# A helical minibinder against an HTH hxlR-type domain-containing protein

The binder covered a mostly helical surface of its target, an HTH hxlR-type domain-containing protein. Methionine, leucine, isoleucine and phenylalanine gave the site a nonpolar middle, bordered by polar side chains and a loop bearing an aspartate.

Target sequence: MKLWSANVGQPVGMCPVRGVLDKISDKWSMLLVMTLATGPKRFNQLRRDVPDISQKMLTQTLRDLQRDGMVSRQVFDTKPPSVEYRLTPLGESIILPFGHLIAWANEHLPTIDQARTEFDKAA

Starting binder, 69 residues: SEEELKALEERLKREILELIKEISRLLKMIKNTKDPKERMRIAREAFRKLQKLISALKRLFEVMRRRAQ

Predicted structure:
Amino acid sequence: MKLWSANVGQPVGMCPVRGVLDKISDKWSMLLVMTLATGPKRFNQLRRDVPDISQKMLTQTLRDLQRDGMVSRQVFDTKPPSVEYRLTPLGESIILPFGHLIAWANEHLPTIDQARTEFDKAA
Amino acid sequence: SEEELKALEERLKREILELIKEISRLLKMIKNTKDPKERMRIAREAFRKLQKLISALKRLFEVMRRRAQ
């Protein structure tokens, strides 16, 4: 049963599955999740590891990932206090499903390209 | 051995972070590219690197689990 397609586009109630799908489709969210899979990182380390994300977008994306429980922010009692972001077990668990989708896309991109070409010729 | 596992873990982390940087640049290029054919070409390269990245992450998780034992 495909629960997602039956409820998309009808906002009578909340669709929590849409929130997860938005995360998977957001290019920075999954890239940051995979970066944090290598270990805890401070904000400036994340900026160096993902150099093409803007500081505003990094801040926003980290907050969204924390809200969804995929990333946690930890404050260490140092002088001055240090802050690390780390992947939660929930955040780690989405990497393999995401990888499955990426593998599918890589396998079928030539077929999709050919279909688009044939469609465009018919137009 | 533990030394071999530690070296493998560090190598995988470096490989992963290099792939992350490459993918980051490709995503920025897509944003700045208007030609649909060129955008598609860049997207295909990004998907190839993403698949490599996922494979490296699977390997890293296995090594980290072995080292935690």

Binder helix 1 ran from target T38 past L31 to W28 and the D52 loop. Helix 2 lay across target M34 and along the stretch from E92 to D113.

All structures and outcomes here were computed, not measured, with each change judged by how a predictive model rated the interface. Each variant was compared with its parent, the best design up to that point. Below, target residues are labelled as such, and all others belong to the binder.

## Along helix 1 and the neighbouring helix

K13Y+K31D made predicted binding much weaker. K13 had rested against target T38 and hydrogen-bonded to its backbone, while K31 only grazed target K27. Tyrosine may have been unable to reproduce the flexible lysine's bond, but the variant could not be placed reliably, leaving its contacts unknown.

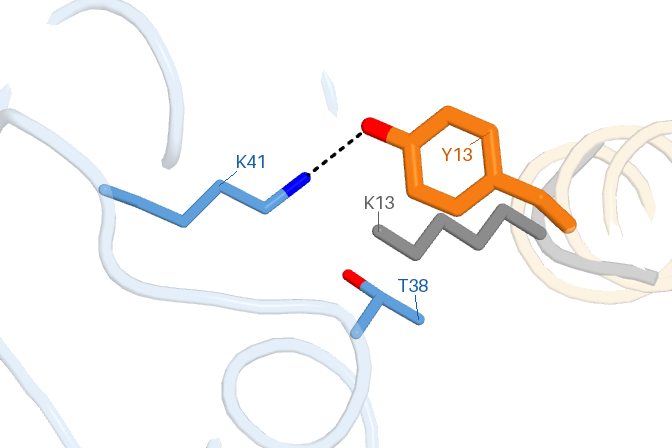
K13Y beside target T38 and K41, with the old side chain in gray, the new one in orange and target residues in blue. These views use one predicted model apiece and draw its polar contacts as dashes; the text follows the consensus of the predictions, so the two can differ.

I23L+L60A underperformed the parent in silico. I23 had lain against target L31, and L60 against target T38. No dependable binding arrangement emerged for the variant. Leucine redistributes the bulk of isoleucine and alanine removes most of a side chain, so either could have loosened the fit.

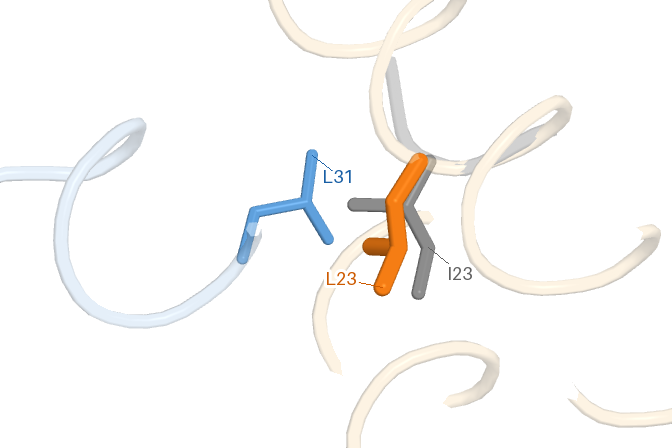
I23L near target L31, with the variant overlaid on the parent's pose.

With L17F+L53I, the modelled interaction got weaker. F17 still met target D49, and I53 still met target M34. Elsewhere, I20 lost target M34 and K21 lost target D49, although helix 2 picked up contacts with target M34, A37 and R116. The new shapes seem to have shifted packing away from helix 1.

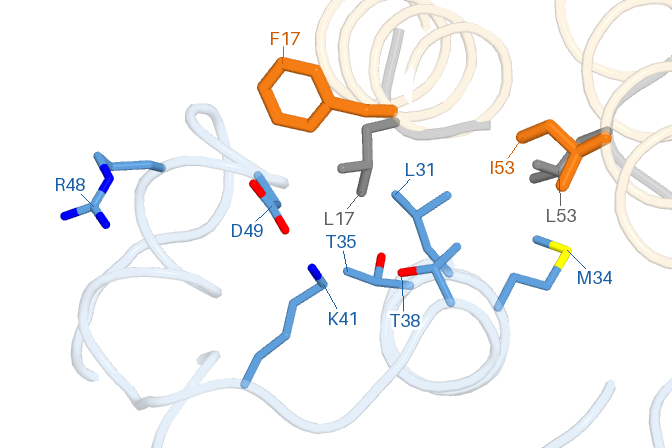
L17F+L53I among target L31, M34, T38 and D49.

K28T+R48S gave stronger predicted binding and became the parent. T28 lay against target D52 as the lysine had, and S48 kept the hydrogen bond to target N106, which used the binder's backbone and so needed no arginine. Q51 lost its contact with target A103. Two long, positive side chains appeared dispensable, but the contacts did not explain the gain.

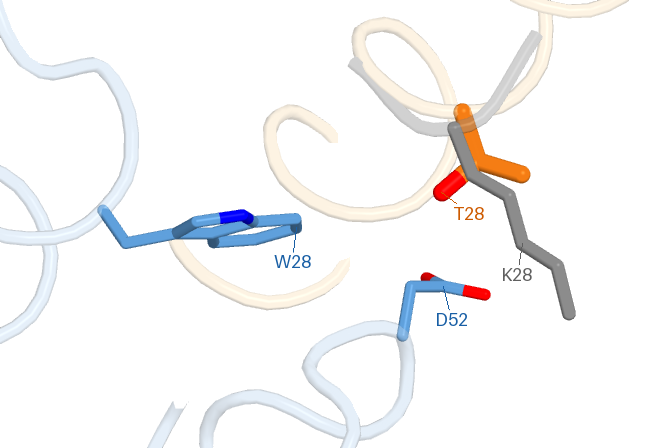
K28T next to target W28 and D52.

## The face of helix 2

L50I+F61Y was expected to be a much weaker binder. I50 stayed on target I102, while Y61 kept target E92 and I95 but lost A37. I20 also moved from target M34 to T35. The added hydroxyl may have displaced the ring from a snug nonpolar spot, though the altered branching at position 50 could also have mattered.

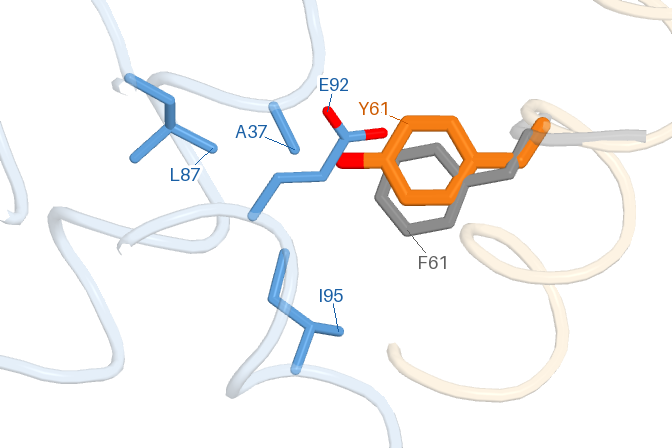
F61Y among target A37, L87, E92 and I95.

For F47T+S48L, predicted binding was weaker. F47 had spread across target I102, A105 and L109, whereas T47 reached only target N106. L48 merely brushed that asparagine, and the backbone hydrogen bonds to it were gone. Threonine was probably too small to cover the hydrophobic patch beneath the ring.

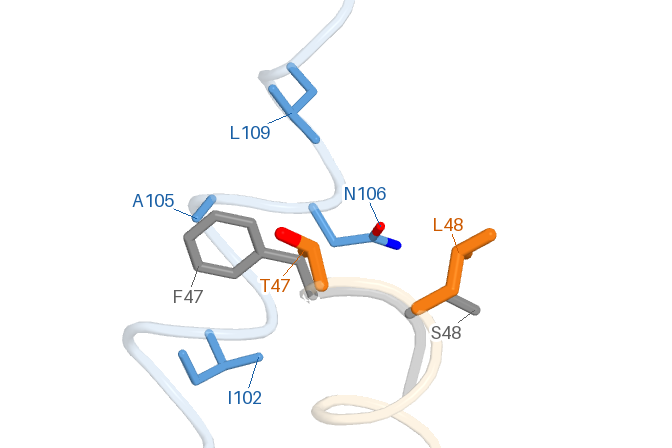
F47T+S48L facing target I102, A105, N106 and L109.

R44E+I54R underperformed by a wide margin in silico. R44 had formed a salt bridge with target D113, and I54 had sat on target F98 and G99. The variant's placement was uncertain, but chemistry suggests two problems: glutamate would face a like charge, and arginine would put a long, charged chain where glycine lets the helices approach closely.

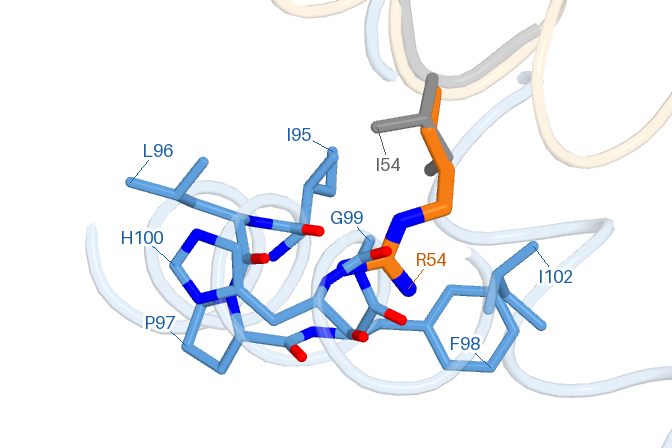
I54R near target F98, G99 and I102, with the variant overlaid on the parent's pose.

## The central patch and its edges

I20V+M40Y strengthened the modelled interaction and was carried forward. The shorter V20 kept target L31 but gave up M34, and Y40 took over the methionine's place against target D113. I54 gained target I102, perhaps because the helices settled differently, though neither substitution could be credited alone. The salt bridge from R44 to target D113 disappeared, so it was apparently not essential.

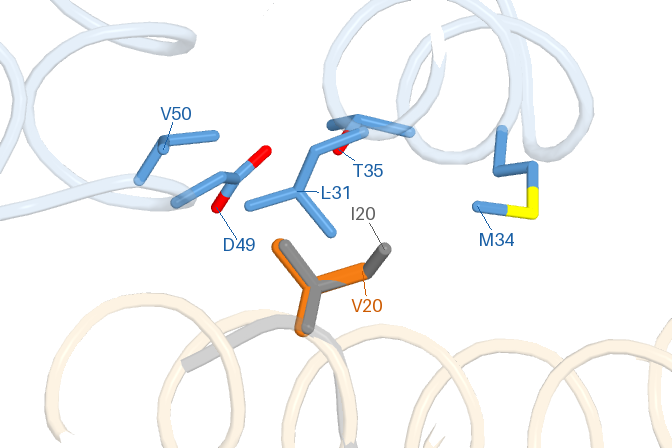
I20V surrounded by target L31, M34, T35, D49 and V50.

Predicted binding became much weaker with L17N+T28F. L17 had fitted against target T38 and D49, which N17 hardly reached, while F28 remained on target D52. New contacts elsewhere, including a hydrogen bond from Y40 to target D113, did not compensate. Even polar residues offer carbon surfaces for packing, and leucine probably used these better than asparagine could.

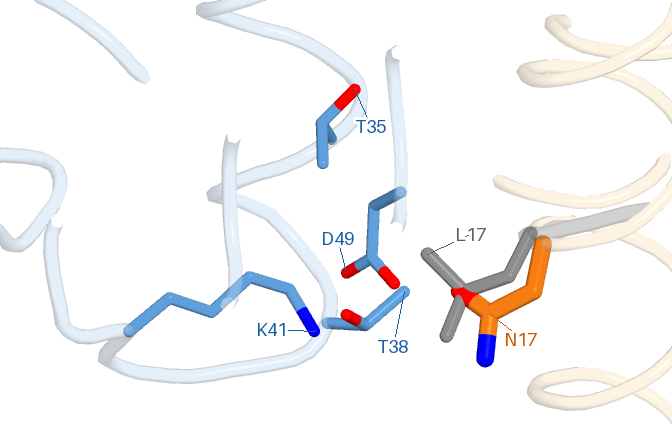
L17N beside target T35, T38, K41 and D49.

L50Y+Q51N was expected to bind more weakly than the parent. Y50 retained the leucine's contacts with target M34, F98 and I102, but N51, one methylene shorter than glutamine, lost the hydrogen bond to target N106. I54 also came away from target F98 and I102. Short reach at 51 and crowding at 50 were both plausible causes.

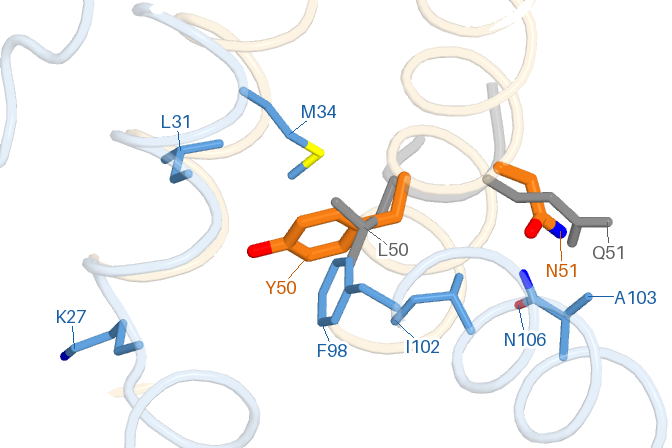
L50Y+Q51N against target M34, F98, I102, A103 and N106.

K21E+S48K left predicted binding about the same. E21 kept target P51 while losing D49, and K48 only skimmed target N106, as serine had in this parent. Tolerance of a reversed charge and an added one suggested that both side chains were peripheral. The parent was retained.

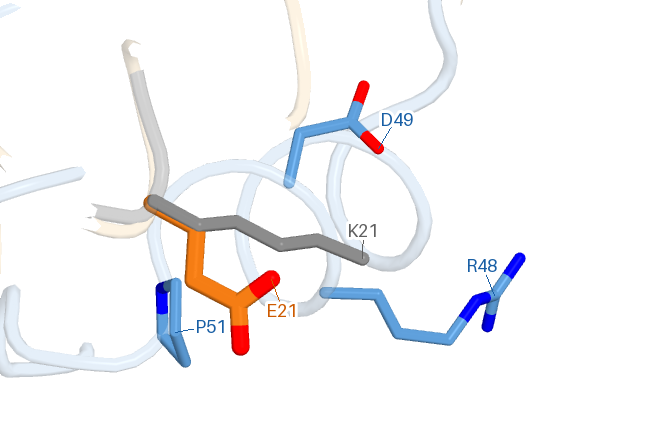
K21E near target R48, D49 and P51.

With V20G+L60F, the modelled interaction got far weaker. V20 had touched target L31 and L60 target T38, but no trustworthy complex was obtained for the variant. Although valine had served in place of isoleucine, glycine removes the side chain altogether and tends to destabilize a helix. Phenylalanine may also have been too bulky at 60.

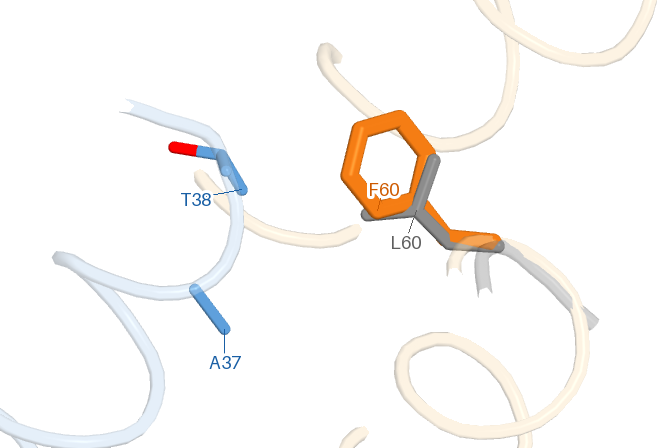
L60F by target A37 and T38, with the variant overlaid on the parent's pose.

## Around the target's D52 loop

L17R+K21M greatly underperformed in silico. R17 kept target D49 but lost T38, and formed no salt bridge with the aspartate. M21 held only target P51, just as E21 had without evident cost, which pointed to the loss of leucine at 17 as the likelier cause.

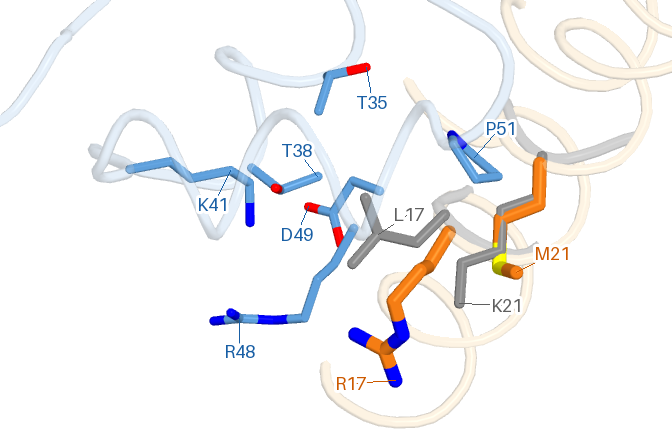
L17R+K21M alongside target T38, K41, D49 and P51.

I23Y+S24N was predicted to be a far weaker binder. S24 had hydrogen-bonded to both the backbone and the side chain of target D52. N24 bonded to target K27 and D52 but missed that backbone, and the bond from the backbone of R25 to target D52 vanished too.

Y23 stayed on target L31, but V20 lost it and K21 lost target P51. The larger residues probably disturbed the close seating of helix 1, which a new bond from T28 to target D52 did not make up for.

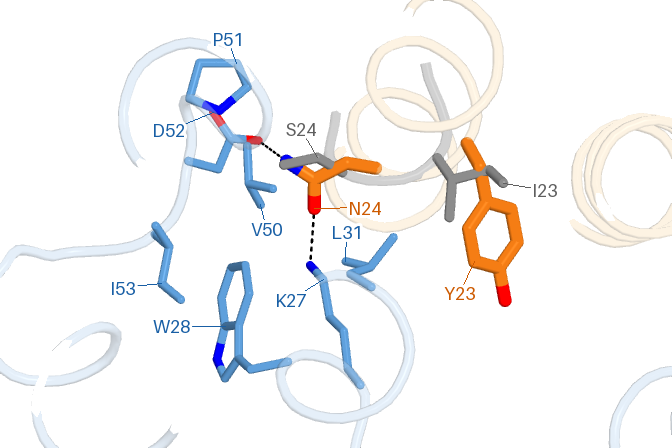
I23Y+S24N among target K27, W28, L31, P51 and D52.

L27F+L57I outperformed the parent in silico and replaced it. Where L27 had touched only target K27, F27 covered target K27, W28 and L31. I57 kept target M34 and added A37 and I95, while I54 regained target M34. Both substitutions extended nonpolar packing, so either or both may have supplied the gain.

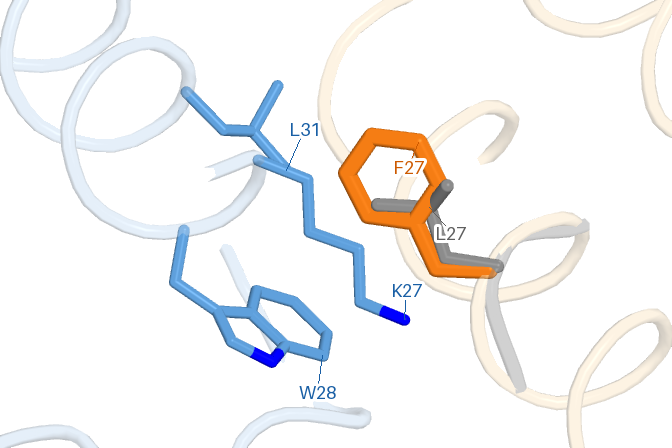
L27F against target K27, W28 and L31.

L17N+F27Q sharply weakened the modelled interaction. N17 traded packing against target T38 and D49 for a hydrogen bond to target K41, and Q27 lost target W28 and L31, keeping only K27. K13 also lost its bond to the backbone of target T38, and F47 left target L109. A polar bond that must compete with water seemed poor compensation for the missing hydrophobic coverage.

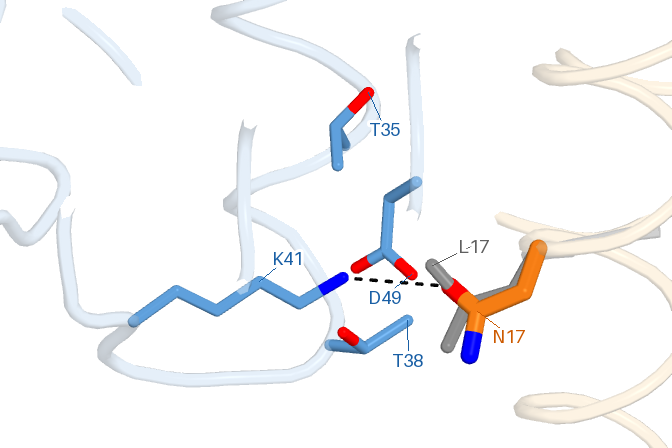
L17N with target T35, T38, K41 and D49.

For S24D+R44A, predicted binding was much weaker. The binder adopted a different pose, in which D24 bonded to target H100 instead of D52. A44 had no consistent partner, whereas R44 had leaned on target L109 and P110. Repulsion between D24 and target D52 could explain the move, although the lost arginine may have contributed.

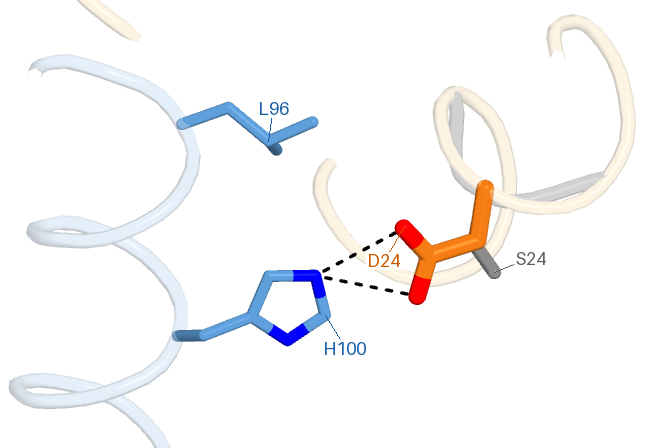
S24D near target L96 and H100, with the parent overlaid on the variant's pose.

K21A+K58I made little difference to predicted binding, and the parent stayed. A21 still touched target P51, though not D49, and I58 lay against target L96 as the lysine had. Neither positive charge appeared necessary.

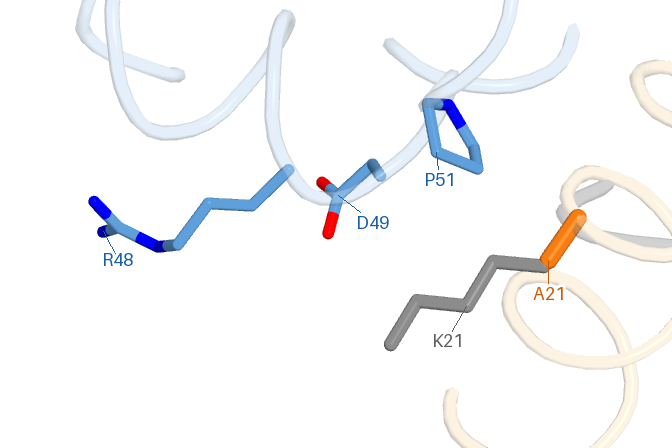
K21A beside target R48, D49 and P51.

## The interface as a whole

The best design combined K28T+R48S, I20V+M40Y and L27F+L57I. Its interface was modelled with confidence, and its predicted binding was much stronger than that of the starting binder.

Final sequence: SEEELKALEERLKREILELVKEISRLFTMIKNTKDPKERYRIAREAFSKLQKLISAIKRLFEVMRRRAQ

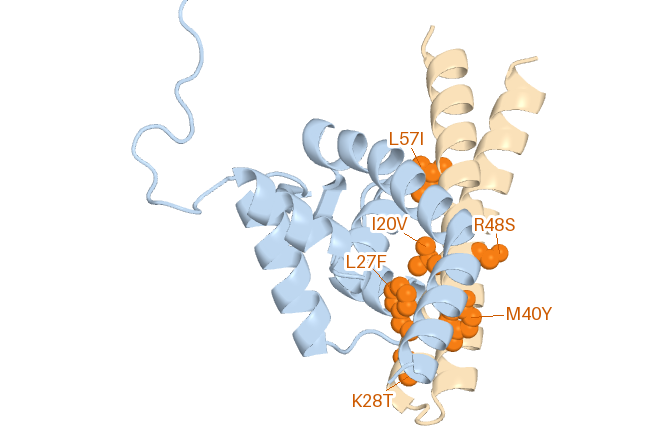
The whole final complex, with the target in pale blue, the binder in pale orange and side chains that differ from the start as orange spheres.

Because substitutions came in pairs, preferences at single positions remain inferences. On helix 1, the predictions favored leucine at 17 against target T38 and D49, compact aliphatic residues at 20 and 23 over target L31, and phenylalanine at 27 beside target W28. They also favored a small, neutral serine at 24 to hydrogen-bond with target D52, and the best design kept K13 bonded to the backbone of target T38.

On helix 2, they favored a continuous hydrophobic face: F47 and L50 over target I102, I54 against target F98 and G99, and I57 and F61 across target A37 and I95. Glutamine at 51 had the reach to bond with target N106. Positions 21, 48 and 58 appeared to leave the most freedom.

The predictions disfavored polar or charged replacements at 17, 27, 47 and 54, glycine at 20, and a larger or acidic residue at 24. Variants that put a new aromatic ring at 13, 17, 23, 50 or 60, or a hydroxyl on the ring at 61, also underperformed in silico. What they favored overall was closely fitted nonpolar packing, bordered by well-placed hydrogen bonds to target T38, D52 and N106.